The target is an AbiTii domain-containing protein from Thiobacillus.

Target sequence: MMREKFSESEVNLIVQGLDLLLSEKQEAHRWADESYRFGGSEIAYTESDFGIPQIMALQGKIDGANVLDEPESVVSA

Starting minibinder sequence: GRVYDLEDPEEREAVFRYAGRQLHRLLGRLRGNDLSREERRAVKGEIAVIASYAVFELGEVAPDDPRIQRVKERLQRLSNYAAAREFRRELAQ

The two are predicted to dock like this:
């Protein structure tokens, strides 16, 4: 749970920051891919090279921490 | 010396490929998170210079080339994004 480490307003800023970062990385990657095609460069950058999957995974962890149906209890797995 | 004769289709293609390679290299510098704010701004400025050159110079001789329209769209997004970031930063203060 993130709430004891960060306030609610700090979490909101983190979420907004991740959205902006993801958008910037996606735009940079798409333009780099187009420029690679125009220039005939040897190696195209991937989404992973821009950290896009990592940002998306972090967004999912933040969302998942807040959507449990009930508190994580001591239920044997 | 002599730069390119953009009326010559082969030289025009060479300029497109050169611009594409430079944009690819510069956009690659934006992959990581190790640039300072000033360095990122400078890289974005170099991107804008090369993209503007492609739009203006190549657009004069090949105005209907779909590559020109794509670069123009990307350049506009770069400018709007930077302005939007500055506006949000001002509101946060």
């Amino acid at each position: 749970m993130m709430r004891e480490k960060f306030s609610e307003s700090e979490v909101n800023l983190i979420v907004q920051g991740l959205d902006l970062l993801l958008s910037e990385k996606q735009e940079a990657h798409r333009w780099a891919d187009e420029s690679y095609r125009f220039g005939g460069s040897e190696i195209a950058y991937t989404e992973s090279d821009f950290g896009i999957p990592q940002i998306m995974a972090l967004q999912g962890k933040i969302d998942g921490a807040n959507v449990l149906d009930e508190p994580e209890s001591v239920v044997s797995a | 010396g002599r730069v390119y004769d953009l009326e010559d289709p082969e030289e025009r293609e060479a300029v497109f490929r050169y611009a594409g390679r430079q944009l690819h290299r510069l956009l690659g510098r934006l992959r990581g998170n190790d640039l300072s704010r000033e360095e990122r701004r400078a890289v974005k400025g170099e991107i804008a210079v090369i993209a503007s050159y492609a739009v203006f110079e190549l657009g004069e001789v090949a105005p209907d080339d779909p590559r020109i329209q794509r670069v123009k769209e990307r350049l506009q997004r770069l400018s709007n994004y930077a302005a939007a970031r500055e506006f949000r930063r001002e509101l946060a203060q």

All structures and binding effects described here are computed, not measured.

## Position 24

What happens on changing the binder's histidine 24 to glutamate? The histidine rests against target Ser35, Tyr36, Ser41 and Tyr45 and hydrogen-bonds to the backbone of Ile43.

The mutant is expected to be a weaker binder, and it has no reliable bound structure. A carboxylate probably substitutes poorly for a ring that both packs and donates hydrogen bonds. The starting design remains the template, the best design so far and the basis for the next mutant.

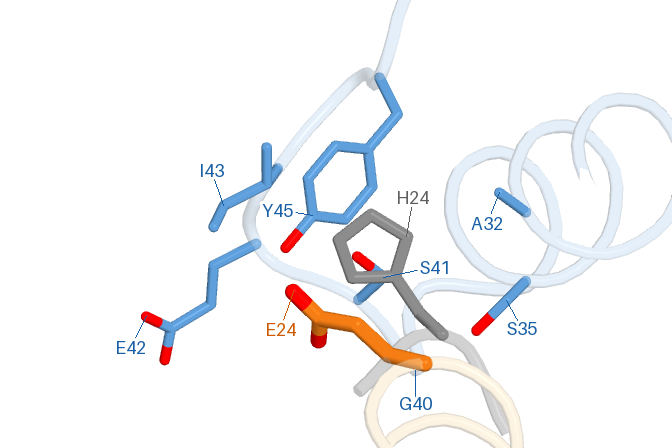
Binder histidine 24 (gray) to glutamate (orange), with target residues including Ser35, Ser41, Ile43 and Tyr45 in blue. Dashes in these pictures mark polar contacts in a single prediction; a bond that most other predictions lack is treated as absent in the text.

## Positions 20 and 31

What about glycine 20 to valine with arginine 31 to leucine? The glycine grazes target Ser35, Phe38 and Gly39. The arginine lies against target Tyr45, Asp49 and Phe50 and makes a backbone hydrogen bond with Lys25.

This is a poorer predicted binder, with an uncertain placement. Valine may need more room than glycine leaves, though either change could be responsible.

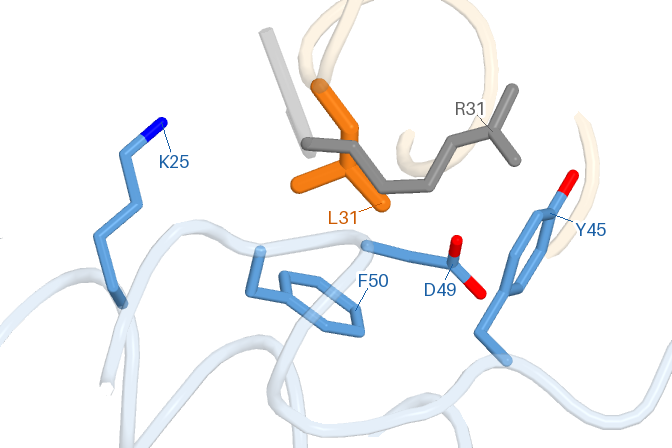
Arginine 31 to leucine, beside target Lys25, Tyr45, Asp49 and Phe50.

## Positions 17 and 20

How does the binder respond to arginine 17 to isoleucine plus glycine 20 to glutamate? Both original residues brush target Phe38 and Gly39, and the glycine also skims Ser35.

A weaker binder is expected, and its contacts cannot be assigned with confidence. A charged side chain at position 20 might crowd the target, but its effect is not isolated.

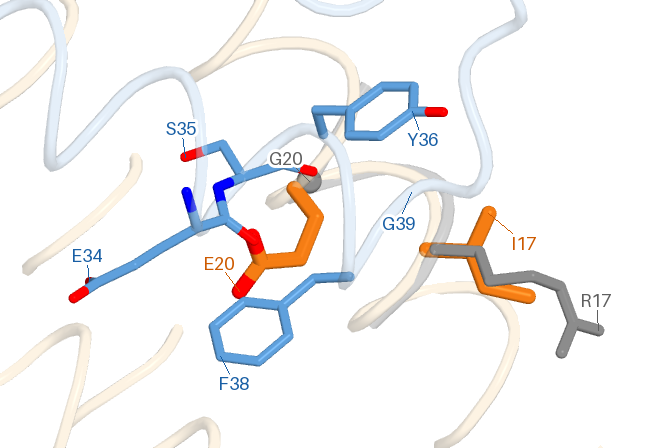
Arginine 17 to isoleucine and glycine 20 to glutamate, overlaid on the template's pose near target Ser35, Phe38 and Gly39.

## Position 48

Does changing alanine 48 to glutamate matter? This residue, in the binder's second helix, has no lasting contact with the target.

The mutant is a better predicted binder and becomes the template. The glutamate makes no lasting contact either, but the first helix's contacts shift. Binder Ala19 and Leu23 gain target Phe38 and Ser35 respectively, binder Arg21 trades target Gly39 for Gly40, and binder His24 leaves target Ser35 and Tyr36. The benefit seems indirect, and the contacts do not reveal its cause.

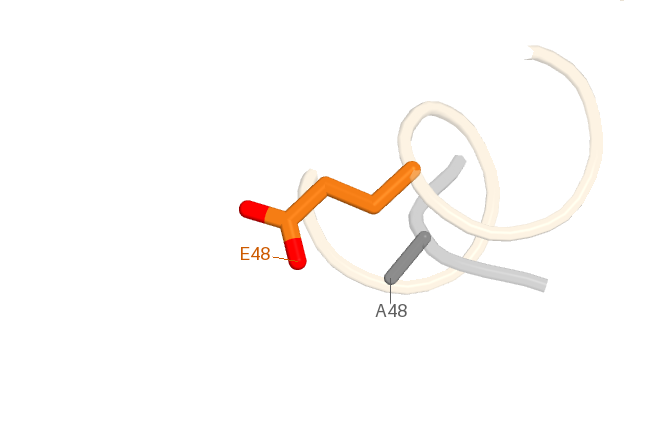
Alanine 48 to glutamate, with no target residue near enough to draw.

## Positions 16 and 24

What follows from phenylalanine 16 to tyrosine with histidine 24 to asparagine? The phenylalanine meets target Phe38. The histidine now touches target Ser41 and Tyr45, hydrogen-bonding with the latter.

The result is expected to be a much weaker binder, with no dependable pose. An added hydroxyl could disturb the aromatic pairing, or asparagine could be too small to replace the histidine ring.

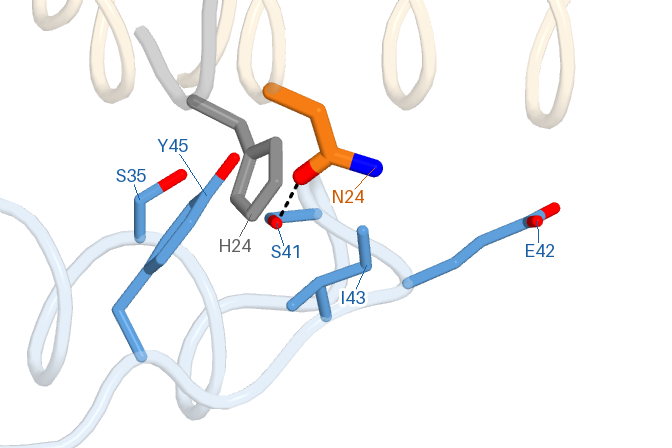
Histidine 24 to asparagine, near target Ser41, Ile43 and Tyr45.

## Positions 71 and 74

In the binder's third helix, what do valine 71 to alanine and arginine 74 to tyrosine do? The valine touches target Phe38. The arginine lies along target Arg30, Trp31 and Glu34, forming a salt bridge with the last.

Together they give a far poorer predicted binder that cannot be placed reliably. Alanine may leave a gap beside target Phe38, and a rigid tyrosine ring may not fit where arginine does.

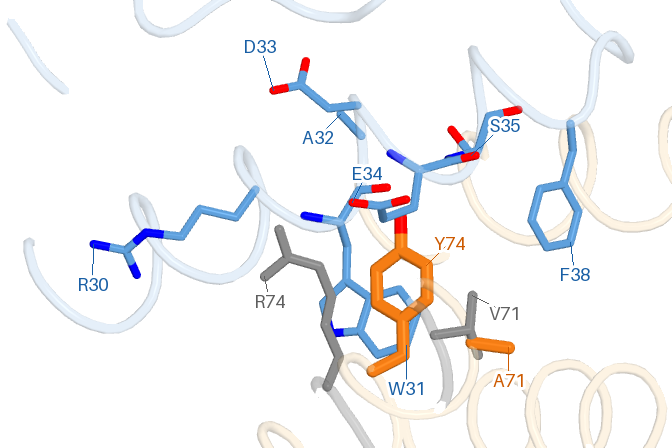
Valine 71 to alanine and arginine 74 to tyrosine, overlaid on the template's pose by target Arg30, Trp31, Glu34 and Phe38.

## Position 16

What is the effect of phenylalanine 16 to isoleucine alone? The binder's ring sits against target Phe38.

This mutant is expected to be a much weaker binder, and no trustworthy complex emerges. Both side chains are hydrophobic, so shape is the likely issue: a shorter, branched group cannot supply the reach and flat face of a ring.

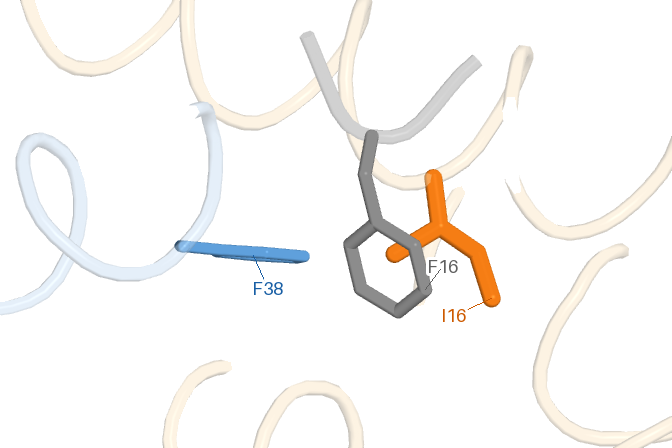
Phenylalanine 16 to isoleucine, next to target Phe38.

## Positions 20 and 70

How does glycine 20 to valine fare alongside arginine 70 to lysine? The glycine lightly touches target Ser35, Phe38 and Gly40. The arginine forms a salt bridge with target Glu34 and lies against the similarly charged Arg37.

The pair yields a far poorer predicted binder with unresolved contacts. Lysine keeps the charge, and valine 20 has appeared in another losing mutant, so crowding there is plausible. Lysine's shorter reach could also matter.

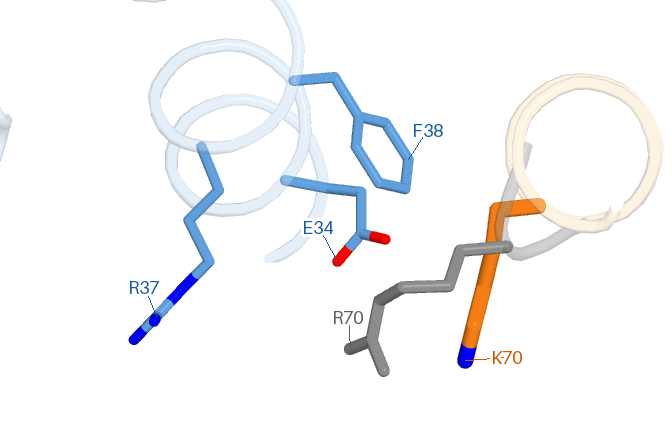
Arginine 70 to lysine, with target Glu34, Arg37 and Phe38.

## Positions 27 and 30

What comes of leucine 27 to aspartate with leucine 30 to alanine? Binder Leu27 nestles among target Ala28, Trp31, Ala32 and Tyr45. Binder Leu30 touches target Ala28 and makes a backbone hydrogen bond with Lys25.

A much weaker binder is expected, without a settled pose. Burying aspartate in a nonpolar patch is probably costly, and alanine may remove further packing.

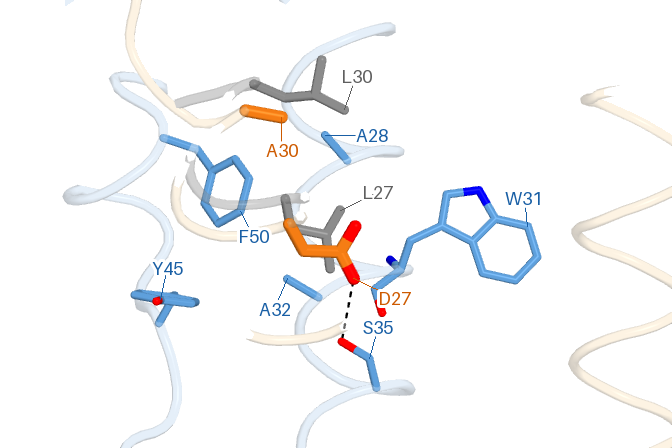
Leucine 27 to aspartate and leucine 30 to alanine, facing target Ala28, Trp31, Ala32 and Tyr45.

## Positions 23 and 30

What if the changes are leucine 23 to asparagine and leucine 30 to isoleucine? The first leucine covers target Ser35 and Phe38, while the second contacts target Ala28 and Lys25.

The mutant is a far poorer predicted binder, and its position on the target is unclear. A polar amide may suit the target's Phe38 badly, and isoleucine's branching near the backbone may disturb the helix. The two effects cannot be separated.

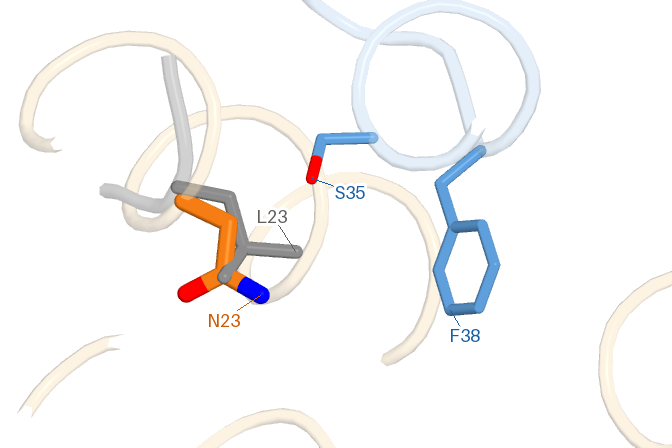
Leucine 23 to asparagine, beside target Ser35 and Phe38.

## Positions 31 and 78

Where do arginine 31 to alanine and leucine 78 to arginine lead? Binder Arg31 contacts target Tyr45, Asp49 and Phe50, with a backbone hydrogen bond to Lys25. Binder Leu78 only grazes target Glu27 and Trp31.

This mutant is expected to be a stronger binder, and both changes enter the template. Binder Ala31 still touches target Phe50, and binder Gly28 gains a backbone hydrogen bond with target Tyr45. The new arginine makes only the leucine's slight contacts. Alanine may let the first helix settle closer, and a positive charge may complement target Glu27, but neither change can be credited alone.

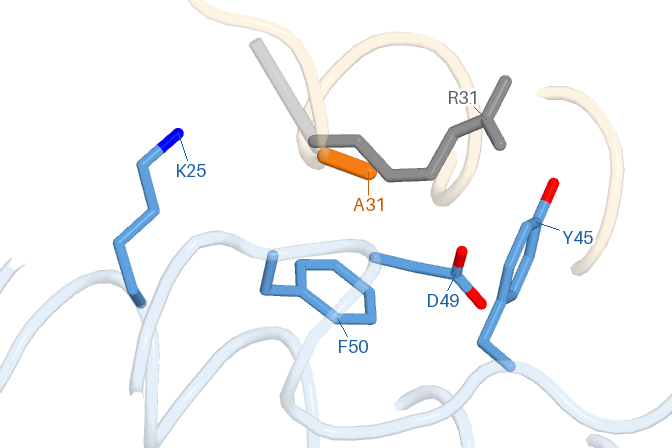
Arginine 31 to alanine, with target Lys25, Tyr45, Asp49 and Phe50.

## Positions 67 and 78

What results from arginine 67 to methionine plus arginine 78 to tryptophan? The first arginine leans on target Arg37 and Phe38, and the second skims target Glu27 and Trp31.

The outcome is a far poorer predicted binder with no credible pose. Losing two positive charges may reduce attraction to this acidic target, or the tryptophan may be too bulky.

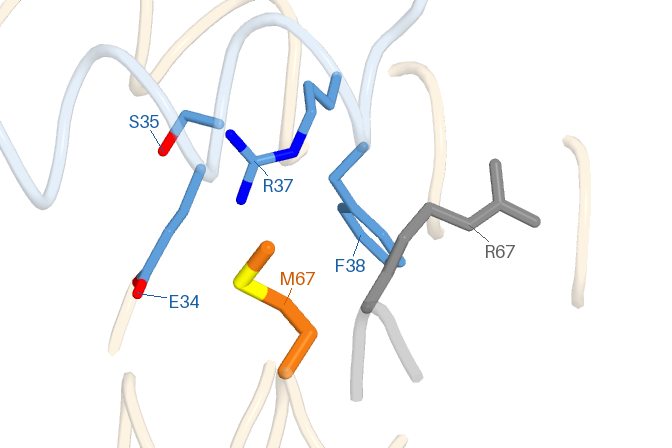
Arginine 67 to methionine, near target Glu34, Arg37 and Phe38.

## Positions 25 and 27

How do arginine 25 to glutamate and leucine 27 to alanine affect the binder? The arginine has no persistent target contact, while the leucine touches target Ala28, Trp31, Ala32 and Tyr45.

The mutant is expected to be a weaker binder. The glutamate finds no steady partner, the alanine reaches only target Ala32, and binder His24 loses a hydrogen bond to target Tyr45. Lost hydrophobic packing is the likeliest cause, although the charge reversal may contribute.

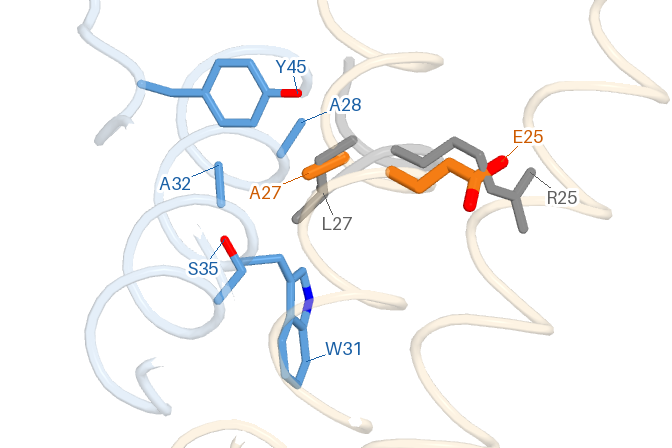
Arginine 25 to glutamate and leucine 27 to alanine, with target Ala28, Trp31, Ala32 and Tyr45.

## Position 30

What does leucine 30 to aspartate do by itself? The leucine rests on target Ala28 and shares a backbone hydrogen bond with target Lys25.

It produces a far poorer predicted binder whose contacts are uncertain. Despite the nearby lysine, this site apparently prefers nonpolar packing to a negative charge. Aspartate may also destabilize the end of the binder's first helix.

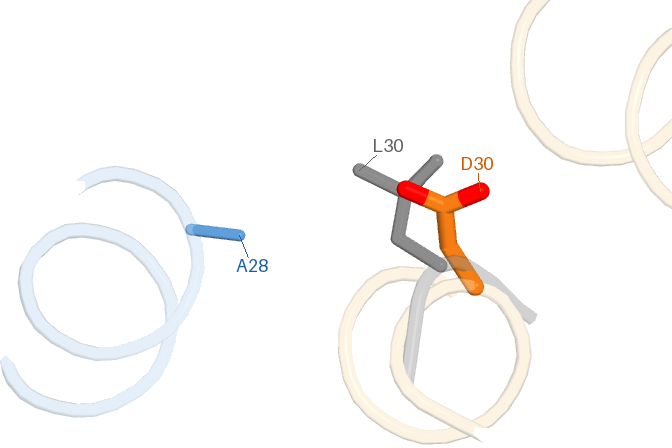
Leucine 30 to aspartate, next to target Ala28.

## Position 51

What happens with alanine 51 to isoleucine? The alanine, in the binder's second helix, touches target Trp31.

Predicted binding is about the same, so the template keeps alanine. Isoleucine also meets target Trp31, but binder Ile47 loses that contact and binder Leu27 loses target Tyr45. The extra bulk seems to redistribute packing without adding to it.

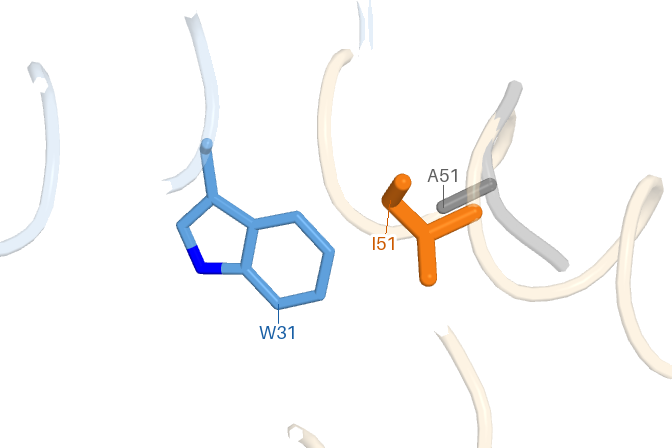
Alanine 51 to isoleucine, beside target Trp31.

## Positions 16 and 20

How does phenylalanine 16 to leucine combine with glycine 20 to glutamate? The ring contacts target Phe38, and the glycine brushes target Ser35, Phe38, Gly39 and Ser41.

The combination is expected to be a much weaker binder and lacks a convincing pose. Either the missing ring or crowding at position 20 could explain this, in line with earlier mutants.

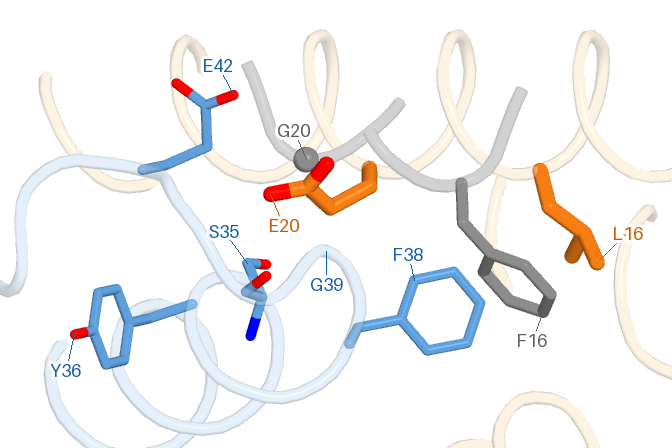
Phenylalanine 16 to leucine and glycine 20 to glutamate, near target Ser35, Phe38 and Gly39.

## Positions 27 and 78

What about leucine 27 to phenylalanine with arginine 78 to leucine? Binder Leu27 sits among target Ala28, Trp31, Ala32 and Tyr45, while binder Arg78 just reaches target Glu27 and Trp31.

This is a poorer predicted binder. The phenylalanine gains target Phe50 but gives up Ala28. The restored leucine 78 rests on target Trp31, which binder Val71 no longer touches. The ring may fit less snugly, or the positive charge near target Glu27 may be missed.

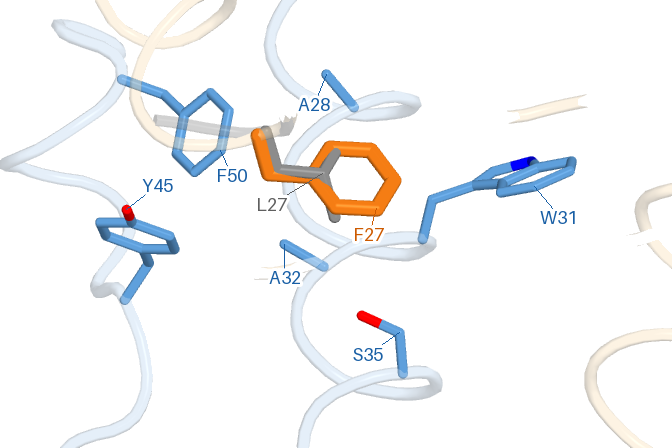
Leucine 27 to phenylalanine, among target Ala28, Trp31, Ala32, Tyr45 and Phe50.

## Positions 44 and 74

What follows from lysine 44 to tryptophan with arginine 74 to leucine? The lysine forms a salt bridge with target Glu24. The arginine pairs with target Glu27 and Glu34 and lies against Trp31 and the positively charged Arg30.

The mutant is expected to be a stronger binder and becomes the template. The tryptophan spreads over target Glu27, Ala28 and Trp31, and the leucine contacts target Arg30, Trp31 and Glu34. Binder Leu27 loses target Tyr45, and binder Val71 loses target Trp31. Nonpolar packing and relief of charge repulsion may outweigh the lost salt bridges, though each change's share is unknown.

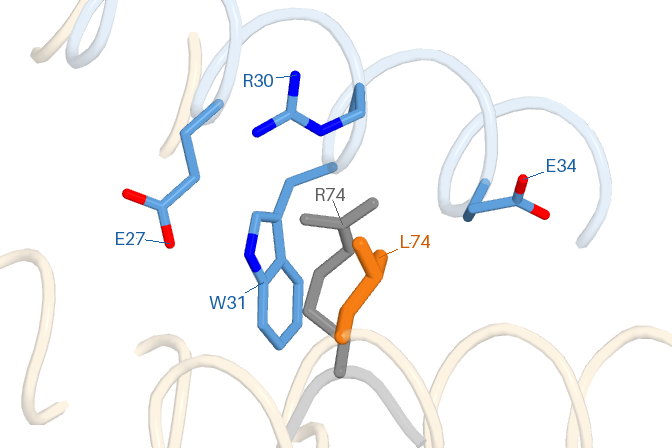
Arginine 74 to leucine, with target Glu27, Arg30, Trp31 and Glu34.

## The resulting design

The best design overall carries arginine 31 to alanine, lysine 44 to tryptophan, alanine 48 to glutamate, arginine 74 to leucine and leucine 78 to arginine. It is a far better predicted binder than the starting design, and its interface is modelled with confidence.

Final sequence: GRVYDLEDPEEREAVFRYAGRQLHRLLGRLAGNDLSREERRAVWGEIEVIASYAVFELGEVAPDDPRIQRVKELLQRRSNYAAAREFRRELAQ

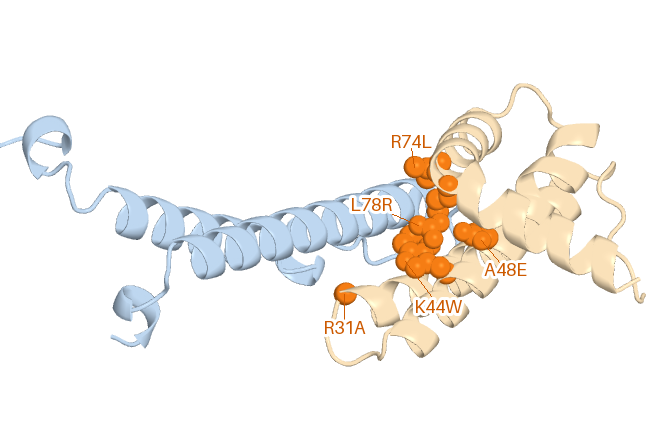
The whole final complex, with the target pale blue, the binder pale orange and side chains that differ from the start as orange spheres.

## What the target wants

The predictions favor nonpolar cover for two aromatic residues on the target, Trp31 and Phe38. Binder Leu27, Trp44, Ile47, Ala51, Leu74 and Leu75 surround the first, while binder Phe16, Ala19, Leu23, Ala54 and Val71 surround the second. Single changes support keeping phenylalanine at binder position 16 and leucine at 30, which covers target Ala28.

Near target Tyr45, they favor histidine at binder position 24 for packing and hydrogen bonding. Paired changes suggest glycine at 20 and a small residue at 31. Binder Arg40, Arg70 and Arg78 complement target Glu24, Glu34 and Glu27 respectively, although at binder positions 44 and 74 a nonpolar pair is preferred to salt bridges. Glutamate at 48 is favored without any steady contact.

The predictions argue against acidic residues at binder positions 24 and 30, and probably against any added bulk at 20, a polar residue at 23, or shrinking, enlarging or charging the leucine at 27.